# Fitting a minibinder to a DUF4327 protein

The surface this binder covers is largely helical, with exposed leucines and tryptophans among charged side chains. It belongs to the target, a bacterial DUF4327 domain-containing protein.

Target sequence: MNQQVIHPLARLQRQVRSLVERKLLKPSDSIWKIALLYGDDWAFLKQELLDYEFTMQDPVSELLLVERWDDEE

The 73-residue binder meets it with helices 1 and 3.

Starting sequence: NPPSESEEAEEEVMRIAFATIARNVRRVARENGVEVEVDSVDEAEAAYLKVAPYLSEDEREFLQYILRLLRAR

Co-folded model of the target and the binder:
Amino acid sequence: MNQQVIHPLARLQRQVRSLVERKLLKPSDSIWKIALLYGDDWAFLKQELLDYEFTMQDPVSELLLVERWDDEE
Amino acid sequence: NPPSESEEAEEEVMRIAFATIARNVRRVARENGVEVEVDSVDEAEAAYLKVAPYLSEDEREFLQYILRLLRAR
Repeated sequence: MNQQVIHPLARLQRQVRSLVERKLLKPSDSIWKIALLYGDDWAFLKQELLDYEFTMQDPVSELLLVERWDDEE
Repeated sequence: NPPSESEEAEEEVMRIAFATIARNVRRVARENGVEVEVDSVDEAEAAYLKVAPYLSEDEREFLQYILRLLRAR
């Protein structure tokens, strides 16, 4: 029962909510700040977000509004 | 008195930001035979300008975001 596939962006969204709770990130911050805190893996992150029509200049709050990631990758 | 939670978060972000641009600029410089020193924000900006021709558009956008963050403190 724990074989549910978790979309990579759903996992990211969860991490971002934690960063906001810890005050390392504000909802008004640019998604570039997530990339900064995520480290050198940002190119992979950017490509994943682009598939869902996000740009890195979009505010974090836009990412947090997504309720379902279970469409296609 | 110790710094507030918000001040600690900002200090951590700035530390990460500087480490990130320094690491990226040094890597690209090494890959392309460019000499750089990155011991301050001013030097990071100068080094960025030296390696900018070798960066992708996305890399330039990311590192420019980091420089803006470091300059805004």

All structures and outcomes here are computed, not measured. Each design alters the reference, the best binder so far, which is initially the starting sequence. Swaps always name binder residues.

## Asp58His, Phe62Leu

Q: On helix 3, Asp58 salt-bridges target Lys46, and Phe62 touches target Trp32, Leu36 and Trp42. What do histidine and leucine do?

A: They are predicted to destabilize the complex greatly. No reliable pose emerges, so explanations are inferences, but losing the charge or the ring could matter.

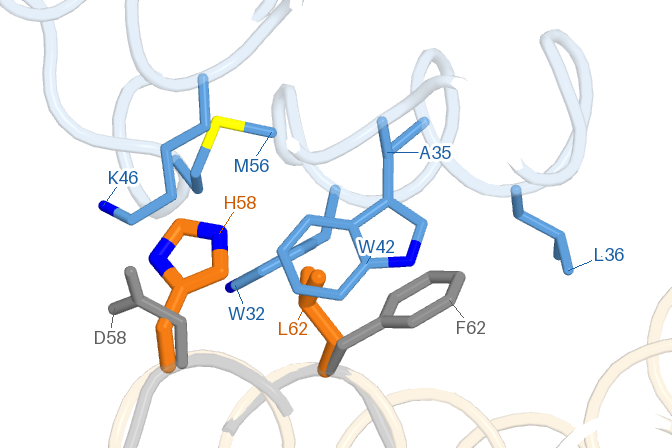
Phe62Leu and Asp58His overlaid on the reference pose, with old side chains gray, new ones orange, and target residues, including Trp42 and Lys46, blue. Here and below, any dashes link polar atoms that lie close in one sampled model; the text goes by what most predictions agree on, which may be fewer bonds.

## Asp58Ser, Glu59Met

Q: Both acids rest against target Trp42. What if they become neutral?

A: The swaps are predicted to diminish binding sharply. Placement is uncertain, perhaps because serine cannot salt-bridge target Lys46.

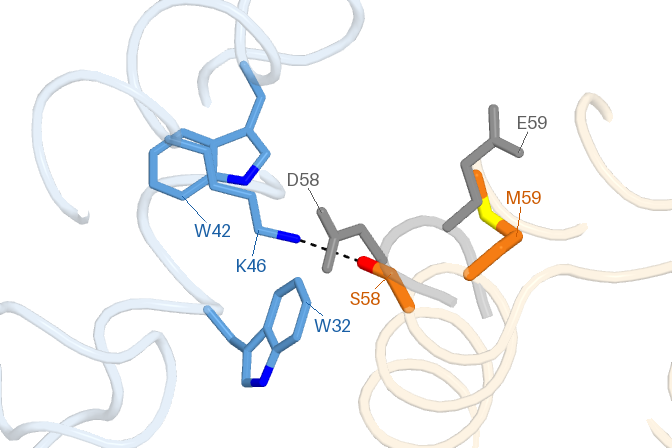
Asp58Ser and Glu59Met beside target Trp32, Trp42 and Lys46.

## Glu59Asp, Tyr65Glu

Q: Glu59 meets target Trp42, and Tyr65, also on helix 3, meets target Trp32 and Lys33. How do these acids compare?

A: Strong destabilization is predicted, without a dependable pose. Lost aromatic packing may contribute.

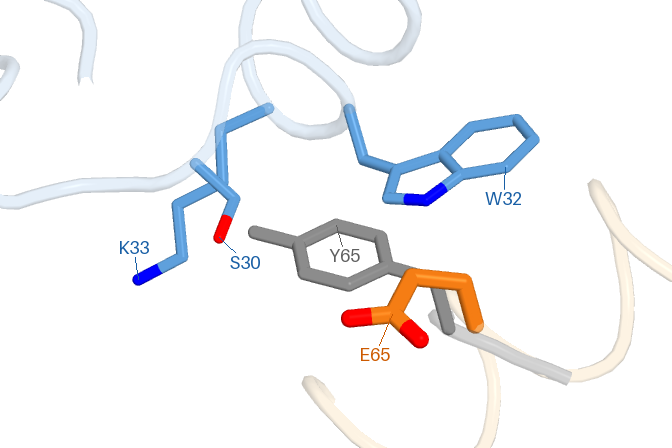
Tyr65Glu beside target Ser30, Trp32 and Lys33.

## Ile16His, Arg23Lys, Tyr65Trp

Q: On helix 1, Ile16 touches target Leu36 and Arg23 pairs with target Asp40. What if both change while Tyr65 grows?

A: This is predicted to diminish binding severely, leaving contacts unresolved. Polar histidine may suit the target leucine poorly.

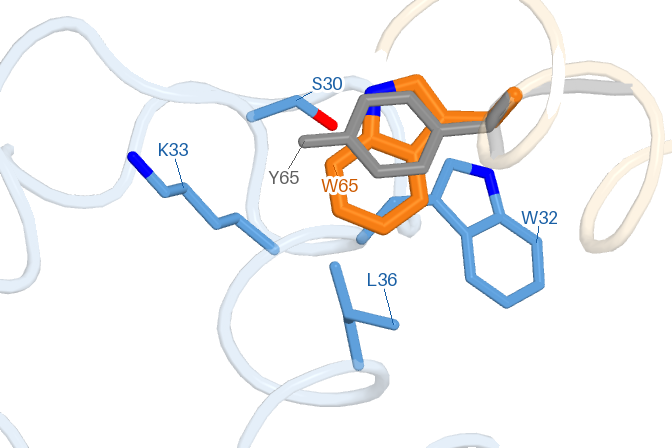
Tyr65Trp overlaid on the reference pose, near target Trp32 and Lys33.

## Ile16Thr, Arg23His, Tyr65Asn

Q: What about smaller, polar residues at those same contacts?

A: They are predicted to destabilize the complex heavily. No clear pose forms, plausibly because both hydrophobic surface and positive charge shrink.

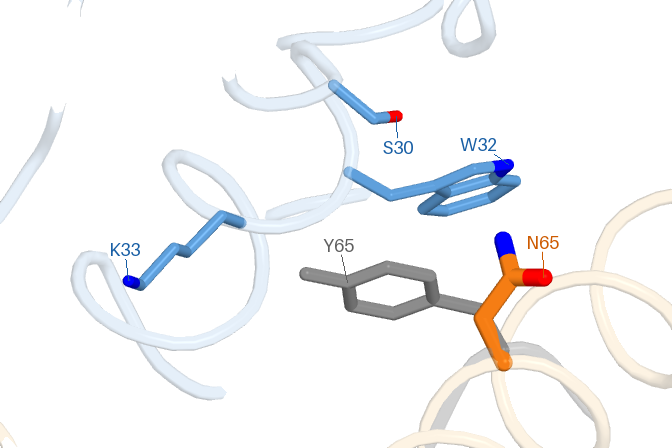
Tyr65Asn on the reference pose, near target Trp32 and Lys33.

## Glu5Arg, Asp58Gln

Q: Glu5, on helix 1, has no steady partner, while Asp58 pairs with target Lys46. What does replacing both acids do?

A: Predicted binding diminishes steeply, with no trustworthy pose. The missing salt bridge is again a suspect.

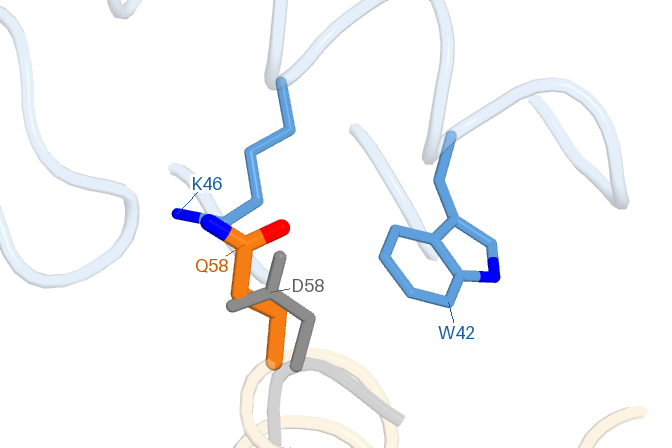
Asp58Gln on the reference pose, near target Trp42 and Lys46.

## Glu59Ile, Glu61Ile

Q: On helix 3, Glu59 touches target Trp42, and Glu61 hydrogen-bonds to target Trp32 and Gln57. How do isoleucines fare?

A: They are predicted to destabilize the complex greatly. Their contacts are unknown, though isoleucine side chains cannot hydrogen-bond.

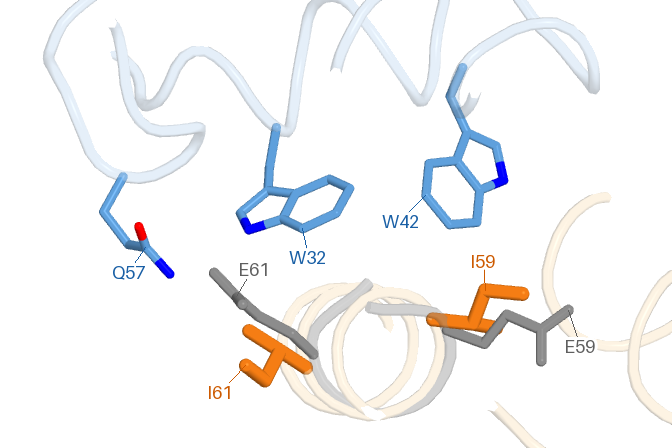
Glu59Ile and Glu61Ile on the reference pose, near target Trp32, Trp42 and Gln57.

## Val13Leu, Ile16Leu, Thr20Val

Q: On helix 1, Val13 touches target Lys33, while Ile16 and Thr20 touch target Leu36. What do these aliphatic swaps bring?

A: They are predicted to diminish binding. Leu13 adds target Leu36, Leu16 adds target Leu37, and Val20 keeps its partner. However, Glu61 loses its hydrogen bond to target Trp32, which may offset the extra packing.

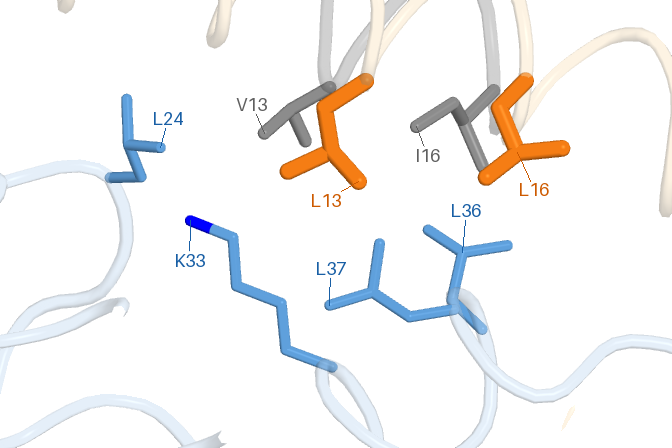
Val13Leu and Ile16Leu beside target Lys33, Leu36 and Leu37.

## Val13Phe, Phe18Arg

Q: Val13 leans on target Lys33, and nearby Phe18 has no steady partner. What if the first gains a ring and the second a charge?

A: The pair is predicted to stabilize the complex greatly, and this design replaces the start as the reference. Phe13 reaches target Leu25, Lys33 and Leu37, while Arg18 makes no lasting contact. Binder Glu10 now salt-bridges target Lys33, and Glu5 engages target Arg22 and Leu24.

Binder Thr20 loosens from target Leu36, and Glu61 again loses its hydrogen bond to target Trp32, so that bond seems dispensable. The ring probably covers the hydrophobic patch better than valine, though neither swap is tested alone.

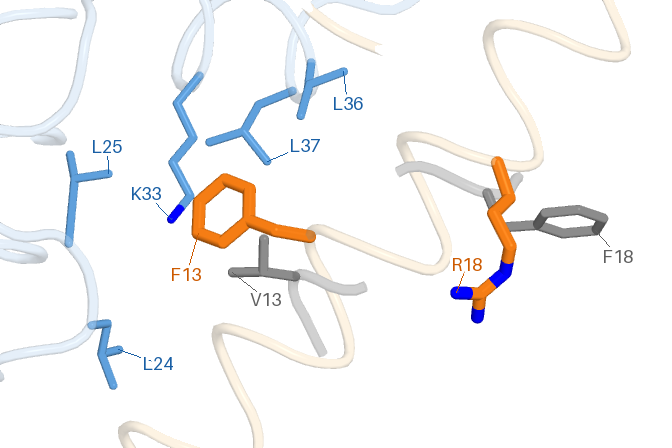
Val13Phe and Phe18Arg with target Leu25, Lys33 and Leu37.

## Thr20Ile, Tyr65Phe, Leu69Val

Q: Thr20 and Leu69 graze target Leu36, while Tyr65 lies against target Trp32 and Lys33. What follows from three nonpolar replacements?

A: They are predicted to diminish binding sharply. Without a settled pose, contacts cannot explain why.

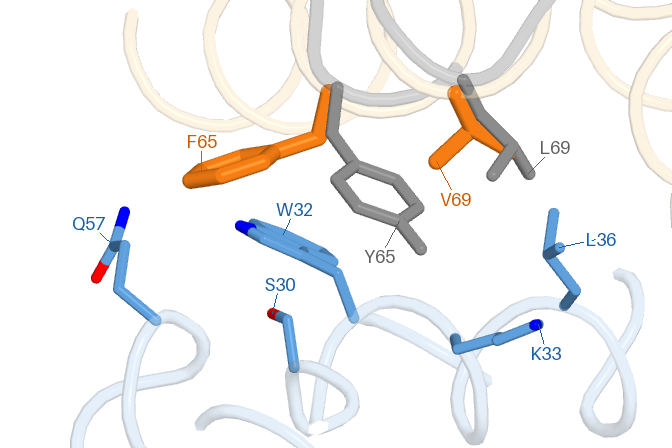
Tyr65Phe and Leu69Val on the reference pose, near target Trp32 and Leu36.

## Glu59Met, Glu61Asp, Ile66Val

Q: These helix 3 positions touch target Trp42, Trp32 and Leu36, respectively. What if the first loses its charge and the others shorten?

A: Marked destabilization is predicted, and placement is unclear. The shorter side chains may miss their partners.

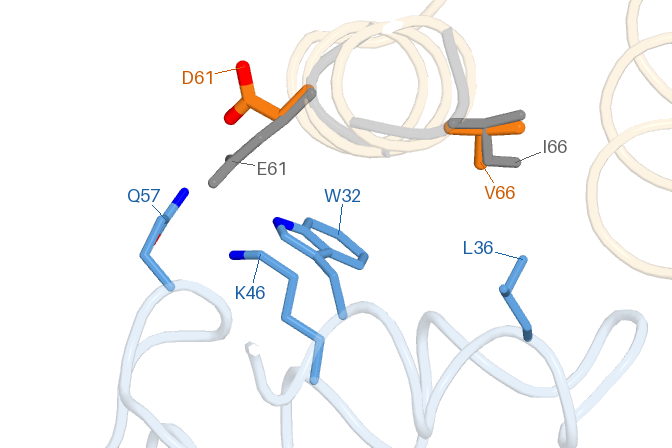
Glu61Asp and Ile66Val on the reference pose, near target Trp32 and Leu36.

## Glu5Tyr, Glu61Lys

Q: Glu5 salt-bridges target Arg22, and Glu61 touches target Trp32. How do a ring and a positive charge compare?

A: They are predicted to diminish binding severely, with no reliable pose. Reversing a charge near this lysine-bearing surface may be costly.

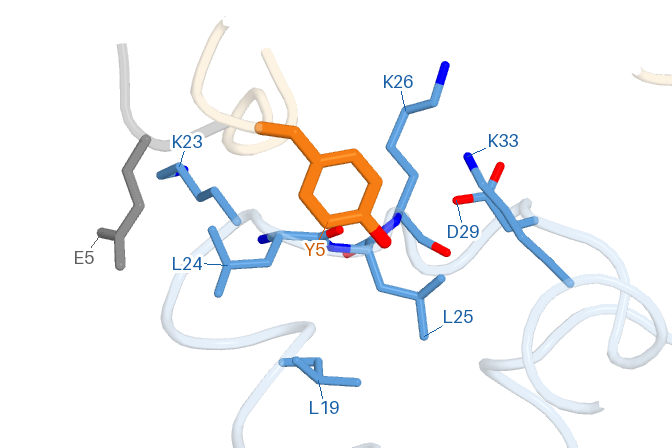
Glu5Tyr on the reference pose, near target Lys23 and Leu24.

## Glu5Arg, Phe13Met, Glu61Ile

Q: What if those two acids change along with Phe13, which touches target Leu25, Lys33 and Leu37?

A: The trio is predicted to destabilize the complex strongly. Contacts are unresolved, but flexible methionine may substitute poorly for the ring.

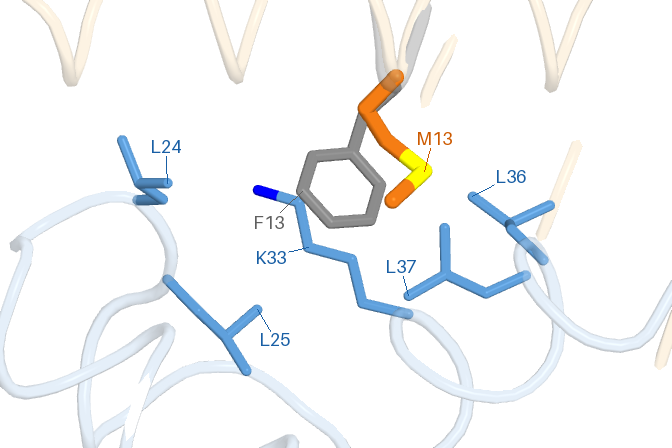
Phe13Met on the reference pose, near target Leu25, Lys33 and Leu37.

## Glu5Ser, Phe62Asp

Q: Glu5 pairs with target Arg22, and Phe62 sits among target Trp32, Ala35, Leu36 and Trp42. What do small polar residues do?

A: Predicted binding diminishes greatly, without a clear pose. Burying aspartate among hydrophobic groups is probably unfavorable.

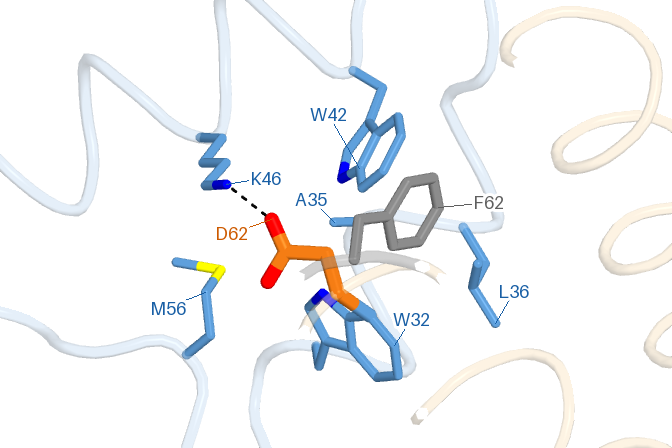
Phe62Asp beside target Trp32, Ala35, Leu36 and Trp42.

## Glu5Pro, Lys50Arg, Arg73Gln

Q: Glu5 contacts target Arg22 and Leu24, while Lys50 on helix 2 and the terminal Arg73 lack steady partners. What does changing all three do?

A: It is predicted to boost binding, and this design becomes the reference. Pro5 gives up the salt bridge and only brushes target Leu24, while Arg50 and Gln73 make no lasting contact. Contacts do not explain the gain, although proline might suit the start of a helix.

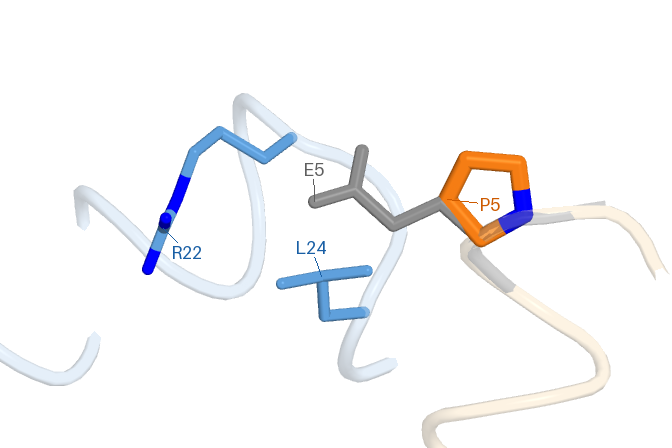
Glu5Pro beside target Arg22 and Leu24.

## Ala9Asp, Arg23Ala

Q: On helix 1, Ala9 touches target Leu24 and Arg23 pairs with target Asp40. What if one gains a charge and the other loses it?

A: This is predicted to destabilize the complex greatly, leaving placement uncertain. An acid against leucine and a lost salt bridge could both contribute.

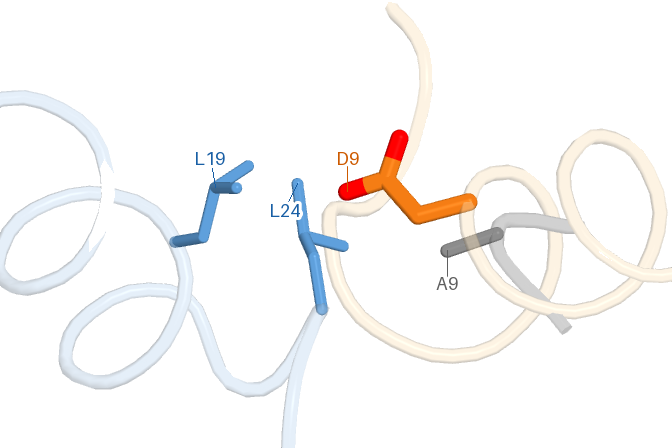
Ala9Asp on the reference pose, near target Leu19 and Leu24.

## Glu10Arg, Glu59Tyr

Q: Glu10 salt-bridges target Lys33, and Glu59 meets target Trp42. How do arginine and tyrosine fare?

A: They are predicted to diminish binding steeply. No dependable pose emerges, possibly because Arg10 repels the target lysine.

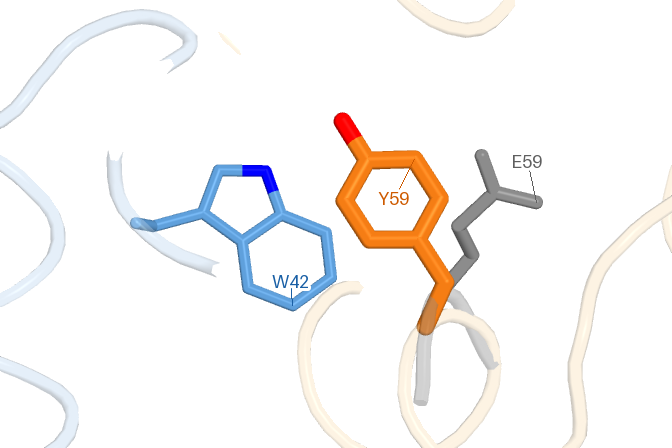
Glu59Tyr on the reference pose, near target Trp42.

## Pro5Leu, Phe62Tyr

Q: Pro5 skims target Leu24, and Phe62 contacts target Trp32, Ala35, Leu36 and Trp42. What do leucine and an added hydroxyl bring?

A: Severe destabilization is predicted, with contacts unresolved. The hydroxyl may fit poorly in these nonpolar surroundings.

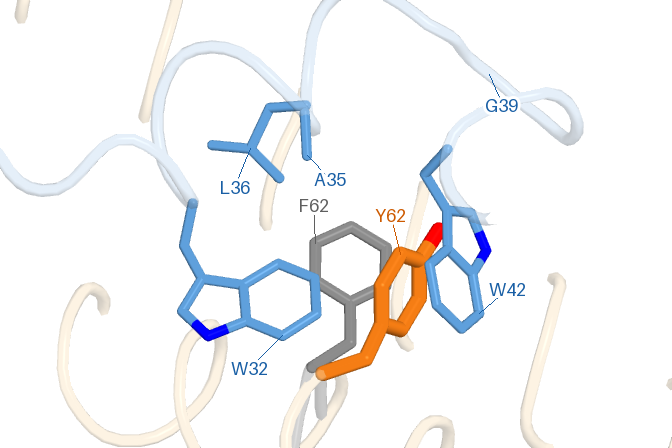
Phe62Tyr on the reference pose, near target Trp32, Leu36 and Trp42.

## Ile16Tyr, Ile66Tyr

Q: These isoleucines meet target Leu36 from separate helices. What if both become tyrosine?

A: The swaps are predicted to diminish binding greatly. No pose is convincing, perhaps because two rings crowd the leucine.

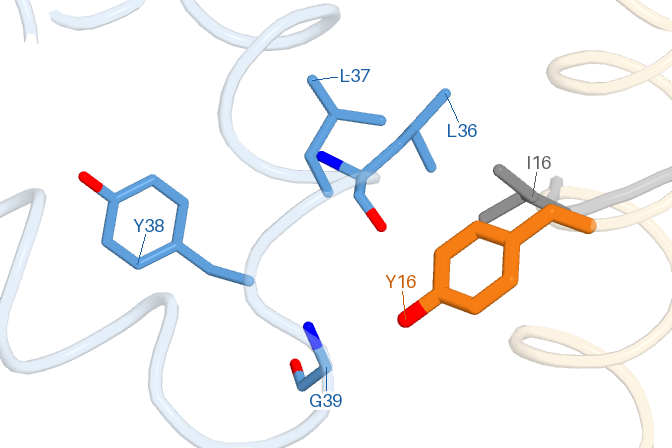
Ile16Tyr on the reference pose, near target Leu36 and Leu37.

## What this target wants

The best design carries Glu5Pro, Val13Phe, Phe18Arg, Lys50Arg and Arg73Gln, which together are predicted to boost binding greatly over the start.

Final sequence: NPPSPSEEAEEEFMRIARATIARNVRRVARENGVEVEVDSVDEAEAAYLRVAPYLSEDEREFLQYILRLLRAQ

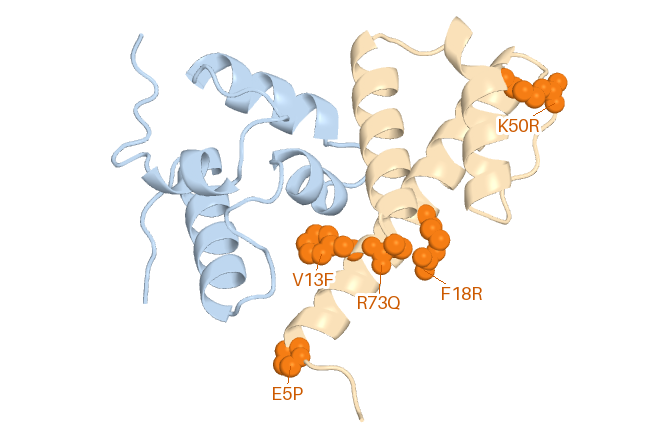
The final complex, with the target pale blue, the binder pale orange, and side chains that differ from the start as orange spheres.

The predictions favor a hydrophobic center. Binder Phe13 covers target Leu25, Lys33 and Leu37, while the aliphatic Ile16, Ala17 and Ile66 surround target Leu36. Binder Phe62 spans target Trp32 and Trp42, Tyr65 lies along target Ser30, Trp32 and Lys33, and small Ala9 meets target Leu24.

Around that center they favor complementary charges: binder Glu10, Arg23 and Asp58 opposite target Lys33, Asp40 and Lys46, respectively, with Glu59 and Glu61 retained.

Because the swaps come in groups, individual roles remain inferences. Still, the predictions argue against breaking those three salt bridges, adding polar groups to the center, or replacing binder Phe62 or Tyr65, even with another aromatic residue.